Q: The target is the non-specific DNA-binding protein Dps from Carnobacteriaceae.

Target sequence: MATESVTASLNKLVATQGLLYIKLHQAHWYIKGPNFFDLHVKLEEYYDELTAQMDLTAERLLQLGGEPYSTLQEFIEHSVIKESAGDKNKKPEDMIEAVVSDFEIYRDELGEGIDLFDDASDDVTVDILTEQKREVDKVIWMLWAYLGKDALGN

Starting minibinder: SEEELEALAQAEMSALLAELEAALDVPVDNYRNFTDEEFDQKMADAHNEFMEKRKALIEFQEARRQ

Structure prediction before any mutation:
């Protein structure tokens, strides 16, 4: 049976994936300016991928005997990222930088989860989270590329 | 016209970004075949190539406008 700390890590990821899904819709609706058409499409692709990631994370949590968060209130309370209605008013570049920052926070939480499950000798969860982390790295690199920056945001 | 030059510049940059995305998909699709270091290096190589090509494209586009 998985310990509470590792199942709490997965559940925090579920909440974060759920909240980021909504934040990507906000960016998708309000993005303007240069690269608008490319970014409009990519942000939709990213929130569709988050749906798939969240389902895998939640299903793994069920397999480990946990109870996935399943309400918007739980996502808000337990996510490592935050939301704001005011984010819709940002300049395009600032909006995308905020999205990248959220993905970097999400990526860091995936890394912490990988370390926890590796310590617990749960190879199946490590594999799931590693695949998610590498997909998120791709997103981060593409978003920095849209901003004309290197992989570290410079 | 100015509008035609801007549309061309946008299309050229969009094509370059699409090229980067295709290059980044290969390491992600084969993640089990790479160590973390190999994966990071392949992503960095793809991104560095994009940044060099982007710089060259912007210089070309600026010269074309003059």
């Amino acid at each position: 049976m998985a310990t509470e700390s590792v199942t709490a890590s997965l559940n925090k990821l579920v909440a974060t994936q759920g909240l980021l899904y909504i934040k990507l819709h906000q960016a998708h609706w309000y993005i303007k300016g240069p690269n608008f058409f490319d970014l409009h499409v990519k942000l939709e692709e990213y929130y569709d991928e988050l749906t798939a990631q969240m389902d895998l994370t939640a299903e793994r949590l069920l397999q480990l005997g946990g109870e996935p968060y399943s309400t918007l209130q739980e996502f808000i309370e337990h996510s490592v990222i935050k939301e704001s209605a005011g984010d819709k008013n940002k300049k395009p570049e600032d909006m995308i930088e905020a999205v990248v920052s959220d993905f970097e926070i999400y990526r860091d939480e995936l890394g912490e989860g990988i370390d926890l499950f590796d310590d617990a000798s749960d190879d199946v969860t490590v594999d799931i989270l590693t695949e998610q982390k590498r997909e998120v790295d791709k997103v981060i690199w593409m978003l920095w590329a849209y901003l004309g920056k290197d992989a570290l945001g410079n | 016209s100015e509008e035609e030059l801007e549309a061309l510049a946008q299309a050229e940059m969009s094509a370059l970004l699409a090229e980067l995305e295709a290059a980044l998909d290969v390491p992600v699709d084969n993640y089990r075949n790479f160590t973390d270091e190999e994966f990071d290096q392949k992503m960095a190589d793809a991104h560095n190539e994009f940044m060099e090509k982007r710089k060259a494209l912007i210089e070309f586009q600026e010269a074309r406008r003059q």

A: All structures and binding outcomes here are computed predictions, not measurements.

Q: The first trial puts lysine in place of the binder's Ala44. What happens?

A: Ala44, in helix 2, rests against the target's Trp141. Predicted affinity is lower with lysine. It still reaches Trp141, but a long, charged side chain probably suits that ring less well than a methyl group does.

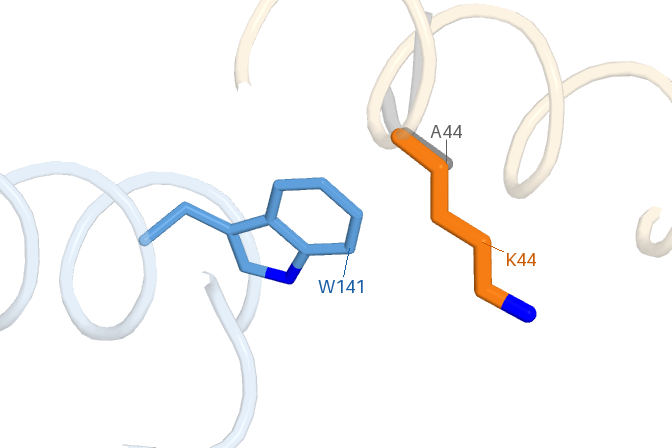
Lysine (orange) in place of Ala44 (gray), with the target's Trp141 in blue. These views use one predicted model apiece and draw its polar contacts as dashes; the discussion ignores those that don't recur across predictions.

Q: What about proline in place of Asp25, with tyrosine in place of Arg54?

A: Asp25 in helix 1 forms a salt bridge with the target's Lys138, and Arg54 in helix 2 touches its Gly148. The pair ranks far lower, and the binder cannot be placed reliably. Proline removes the charge and may distort the helix, though either substitution could be responsible.

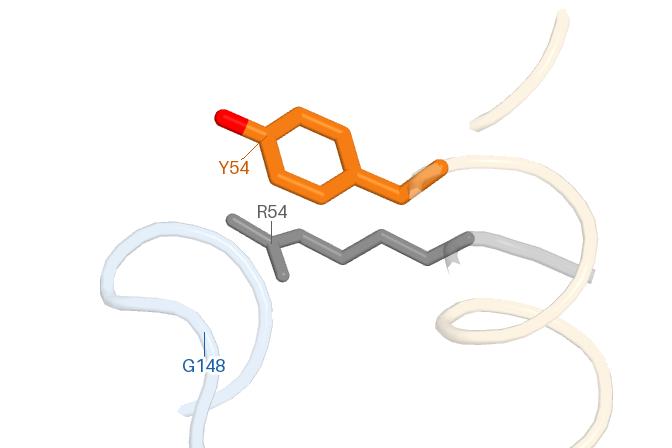
Tyrosine in place of Arg54, with the target's Gly148.

Q: And tyrosine in place of Ala44?

A: This again replaces the methyl group against the target's Trp141. The predicted loss is large, with no dependable binding geometry. Taken with the lysine result, it suggests there is little room here.

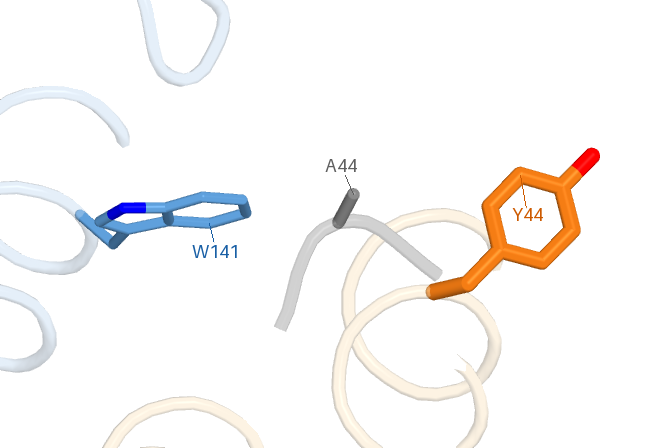
Tyrosine in place of Ala44, overlaid on the earlier pose with the target's Trp141.

Q: How does tyrosine in place of Glu21 fare?

A: Glu21, in helix 1, pairs with the target's Lys42 and touches its Met142, while lying near its like-charged Glu45. The variant is a far poorer predicted binder, and its position is uncertain. Losing the salt bridge and adding bulk probably outweigh any relief from repulsion.

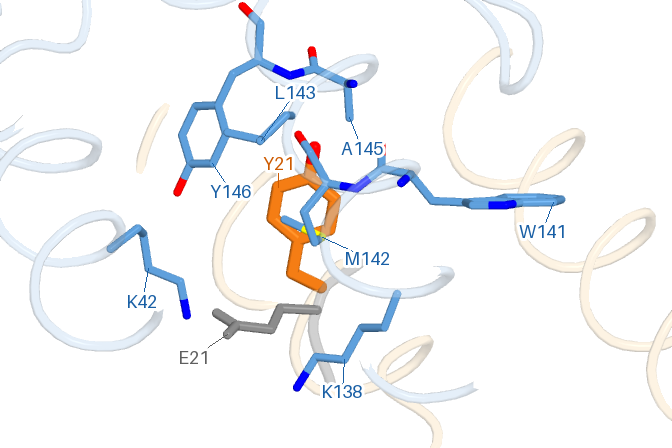
Tyrosine in place of Glu21, overlaid on the earlier pose with target residues including Lys42 and Met142.

Q: What comes of aspartate in place of Phe39 and leucine in place of His47?

A: Both sit in helix 2. Phe39 lies against the target's Arg134. His47 contacts the target's Trp141, Ala145 and Asp150, and hydrogen-bonds to its Lys149 backbone. Predicted affinity is much lower, and no trustworthy pose emerges. Removing these rings may cost packing, but their effects cannot be separated.

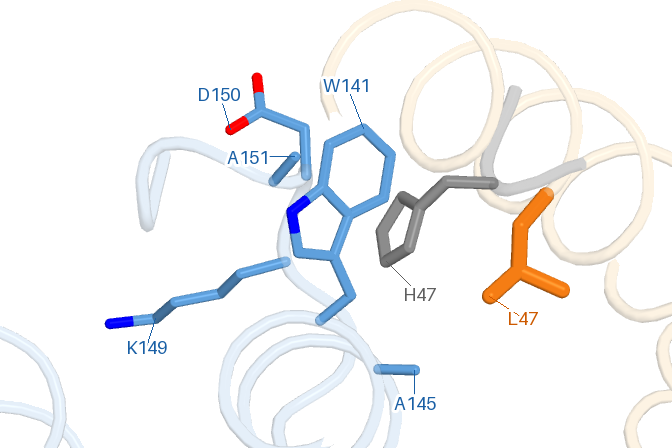
Leucine in place of His47, overlaid on the earlier pose with target residues including Trp141, Ala145 and Lys149.

Q: What about tyrosine in place of His47?

A: This changes only the ring beside the target's Trp141, Ala145 and Asp150. It brings a predicted gain and replaces the starting design as the baseline. Tyr47 keeps those contacts, reaches the target's Ala151, and hydrogen-bonds to its backbone at Ala145 as well as Lys149. The binder's Met51 loses touch with the target's Gly148. The larger ring plausibly fills this site better, where a target helix runs into a loop.

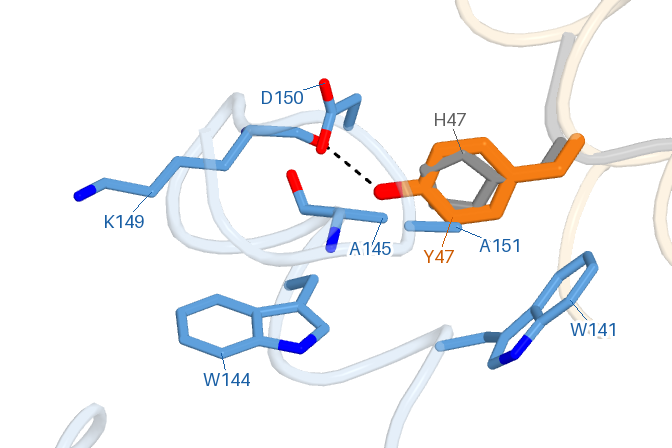
Tyrosine in place of His47, among target residues including Trp141, Ala145, Lys149 and Ala151.

Q: Next come serine in place of Ala9, phenylalanine in place of Leu20 and phenylalanine in place of Tyr47. What follows?

A: In helix 1, Ala9 has no steady target contact and Leu20 touches the target's Met142, while Tyr47 makes the contacts just described. The combination ranks higher and becomes the baseline.

Phe20 spans the target's Trp141, Met142 and Ala145. Phe47 lies against the target's Trp141, Ala145, Lys149 and Asp150, without tyrosine's hydrogen bonds, and Ser9 stays out of contact. Nearby, the binder's Phe39 gains contact with the target's Asp137, while the binder's Met51 and Arg54 lose contacts with the target loop. Broader nonpolar packing by Phe20 may explain the gain, but no substitution is isolated.

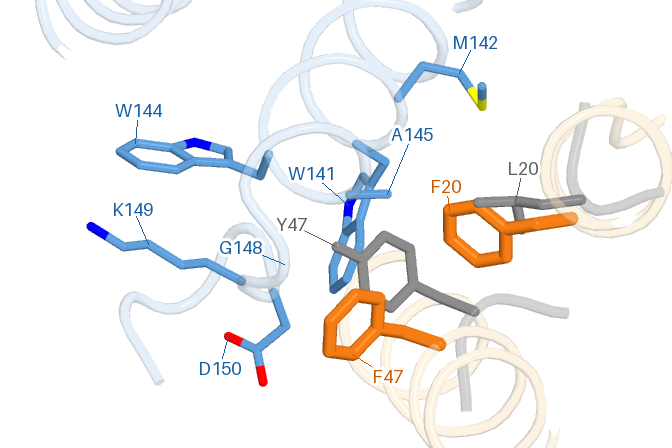
Phenylalanine in place of both Leu20 and Tyr47, with target residues including Trp141, Met142 and Ala145.

Q: What does glutamine in place of Leu24 do?

A: Leu24, in helix 1, nestles against the target's Lys138, Trp141 and Met142. Glutamine is predicted to destabilize the complex greatly. It retains only Met142, and the salt bridge from the binder's Asp25 to the target's Lys138 disappears. A polar amide seems a poor match for this largely nonpolar patch.

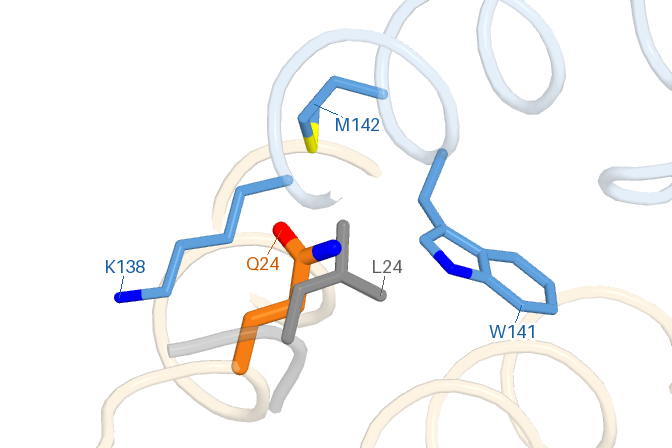
Glutamine in place of Leu24, with the target's Lys138, Trp141 and Met142.

Q: And serine in place of Val28?

A: Val28, further along helix 1, leans on the target's Arg134. The result is a large predicted loss. Ser28 makes no lasting target contact, probably because it is too small and polar to cover the hydrocarbon part of the arginine.

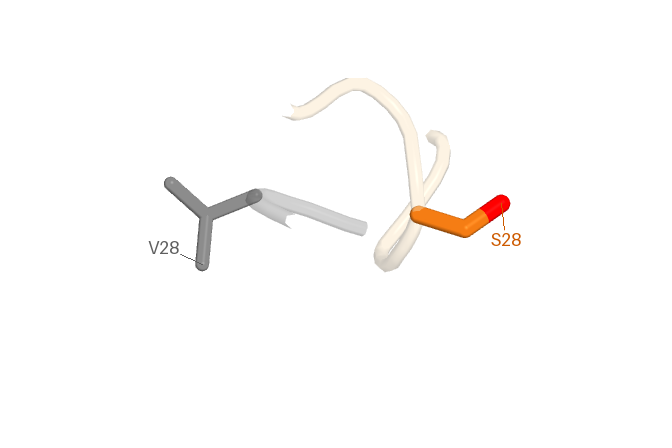
Serine in place of Val28, with the old binder overlaid on the new pose.

Q: How about arginine in place of Leu24?

A: This removes the same leucine from the target's Lys138, Trp141 and Met142. The variant ranks far lower, with its placement unresolved. Positive charge near Lys138 may hurt, but the glutamine result suggests that losing a nonpolar side chain is the shared problem.

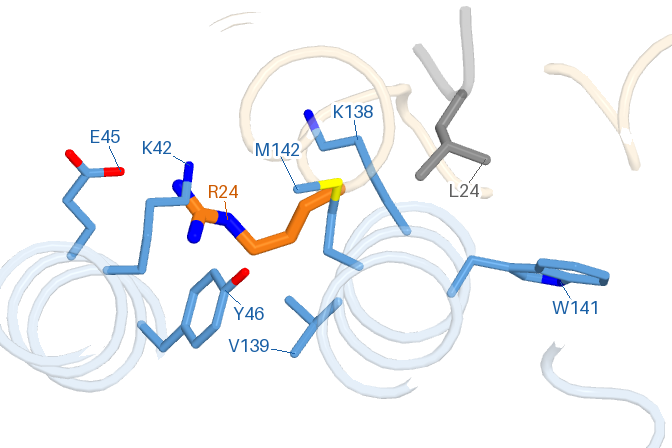
Arginine in place of Leu24, overlaid on the earlier pose with target residues including Lys138, Trp141 and Met142.

Q: What happens with aspartate in place of Glu21 and glutamate in place of Phe50?

A: Glu21 bridges to the target's Lys42, and Phe50 in helix 2 only grazes its Ala145. Predicted affinity is far lower, and the new contacts cannot be assigned. Aspartate may be too short for the salt bridge, or glutamate may disturb nonpolar packing around position 50.

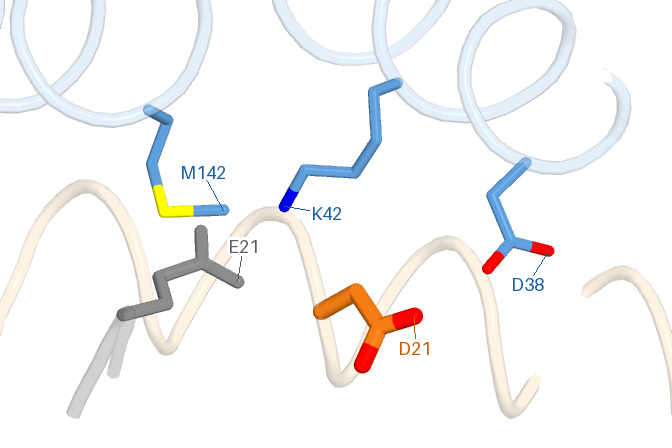
Aspartate in place of Glu21, overlaid on the earlier pose with the target's Asp38, Lys42 and Met142.

Q: And isoleucine in place of Pro27, with tyrosine in place of Phe34?

A: Pro27 in helix 1 just brushes the target's Arg134, and Phe34 in the binder's loop has no steady target contact. This is a better predicted binder, and both substitutions join the baseline. Neither new residue holds on to the target, so contacts do not explain the gain. Replacing a helical proline might steady the binder's own fold.

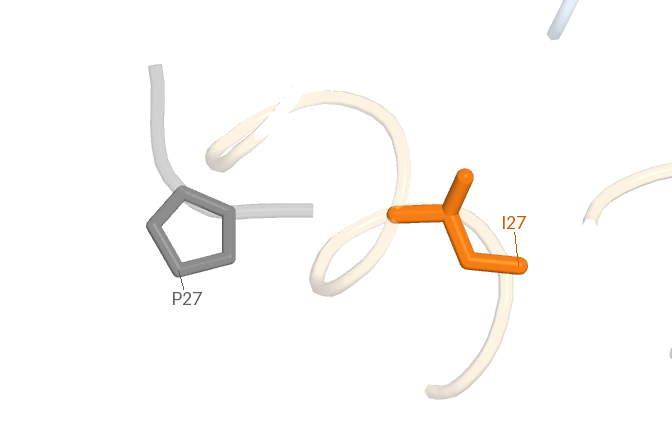
Isoleucine in place of Pro27, with the old binder overlaid on the new pose.

Q: What about lysine in place of Glu21, with asparagine in place of Asp40?

A: Glu21 still pairs with the target's Lys42, while Asp40 in helix 2 makes marginal contact with its Arg134. The predicted loss is large. Lys21 touches the target's Met142 but forms no salt bridge, even with its nearby Glu45, and Asn40 has no steady partner. Charge reversal is a likely cause, consistent with the other trials at position 21, though Asn40 may contribute.

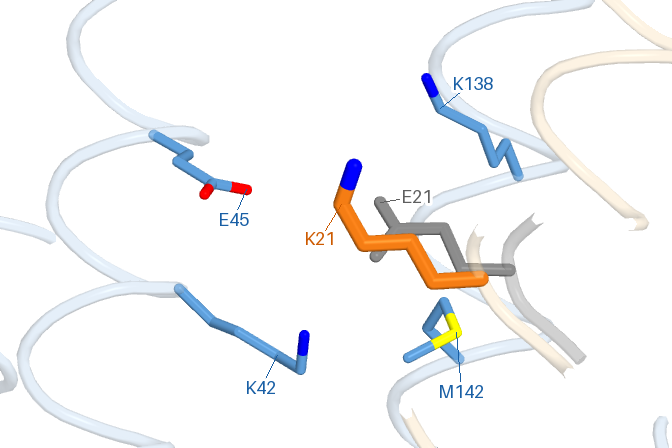
Lysine in place of Glu21, with the target's Lys42, Glu45, Lys138 and Met142.

Q: How do methionine in place of Leu17, valine in place of Asp36 and tryptophan in place of Phe50 fare?

A: Leu17 in helix 1 contacts the target's Ala145 and Tyr146. In helix 2, Asp36 forms a salt bridge with the target's Arg134, and Phe50 touches its Ala145. The combination ranks lower. Met17 adds contact with the target's Met142 and Trp50 keeps Ala145, but Val36 hardly reaches Arg134, and the binder's Met51 leaves the target's Gly148. The lost salt bridge may outweigh the added packing, although this trial cannot establish that.

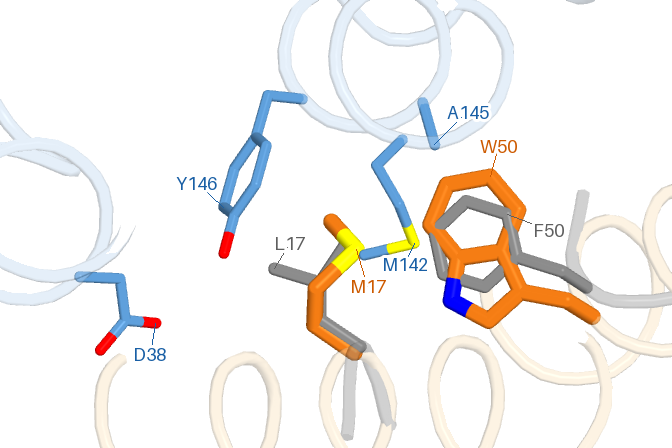
Methionine in place of Leu17 and tryptophan in place of Phe50, with the target's Asp38, Met142, Ala145 and Tyr146.

Q: What of tryptophan in place of Val28, glycine in place of Asp36 and leucine in place of Met51?

A: Val28 lies against the target's Arg134 and Lys138, Asp36 pairs with that arginine, and Met51 in helix 2 meets the target's Gly148. The variant is a much poorer predicted binder, with no reliable arrangement on the target. Crowding by tryptophan, the missing salt bridge and a helix loosened by glycine are all possible causes.

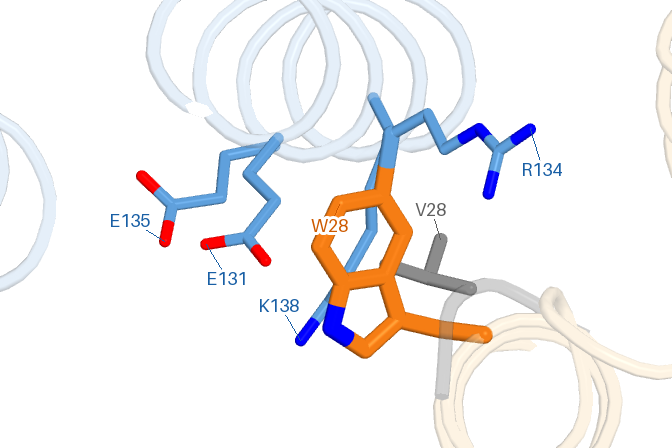
Tryptophan in place of Val28, with the target's Glu131, Arg134, Glu135 and Lys138.

Q: And tyrosine in place of Phe39?

A: Phe39 rests against the target's Arg134 and Asp137. Predicted affinity is lower, so the baseline stands. Tyr39 keeps those contacts and adds a hydrogen bond to Asp137, but the binder's Met43 loses contact with the target's Lys138. The new bond may not repay the cost of shedding water and shifting nearby packing.

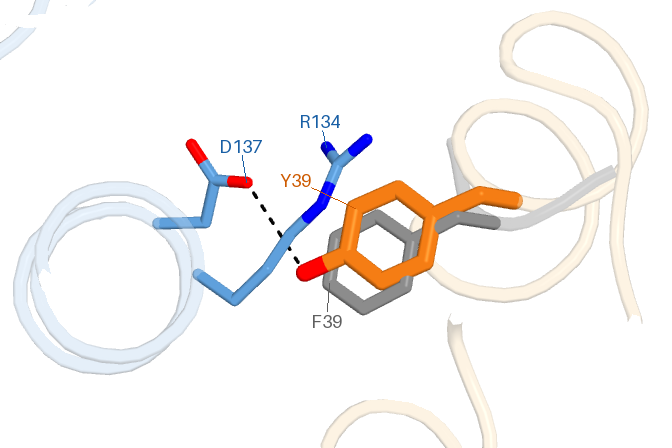
Tyrosine in place of Phe39, with the target's Arg134 and Asp137.

Q: Which design is best overall?

A: The current baseline, which ranks far higher than the start and has a confidently predicted interface. It carries serine in place of Ala9, phenylalanine in place of Leu20, isoleucine in place of Pro27, tyrosine in place of Phe34 and phenylalanine in place of His47.

Its sequence: SEEELEALSQAEMSALLAEFEAALDVIVDNYRNYTDEEFDQKMADAFNEFMEKRKALIEFQEARRQ

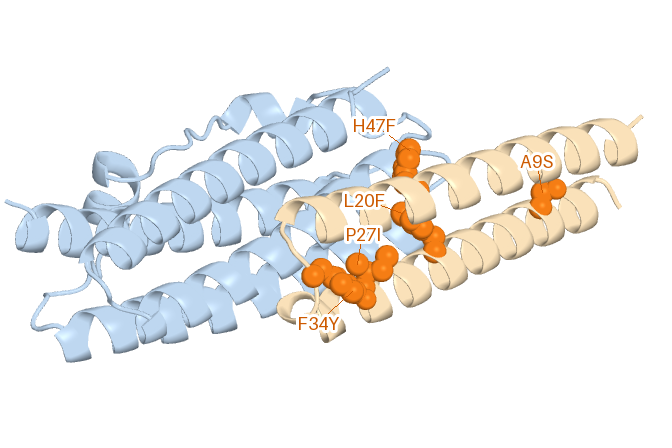
The final complex, with the target pale blue, the binder pale orange and side chains that differ from the start as orange spheres.

Q: What does this target want from a binder?

A: The predictions favor nonpolar cover over the target's Trp141, Met142 and Ala145. The binder supplies it with aromatic rings at positions 20 and 47, leucine at 24 and a small alanine at 44, supported by Leu17 and Met43. Its Val28 and Phe39 extend the packing to the target's Arg134.

Around that core, they favor keeping the binder's acidic Glu21, Asp25 and Asp36 opposite the target's Lys42, Lys138 and Arg134, respectively. The evidence for binder positions 20, 25 and 36 comes only from combined substitutions.

They disfavor polar residues at binder positions 24 and 28, larger side chains at 44, replacing Glu21, and adding a hydroxyl to Phe39, even though it makes a new hydrogen bond.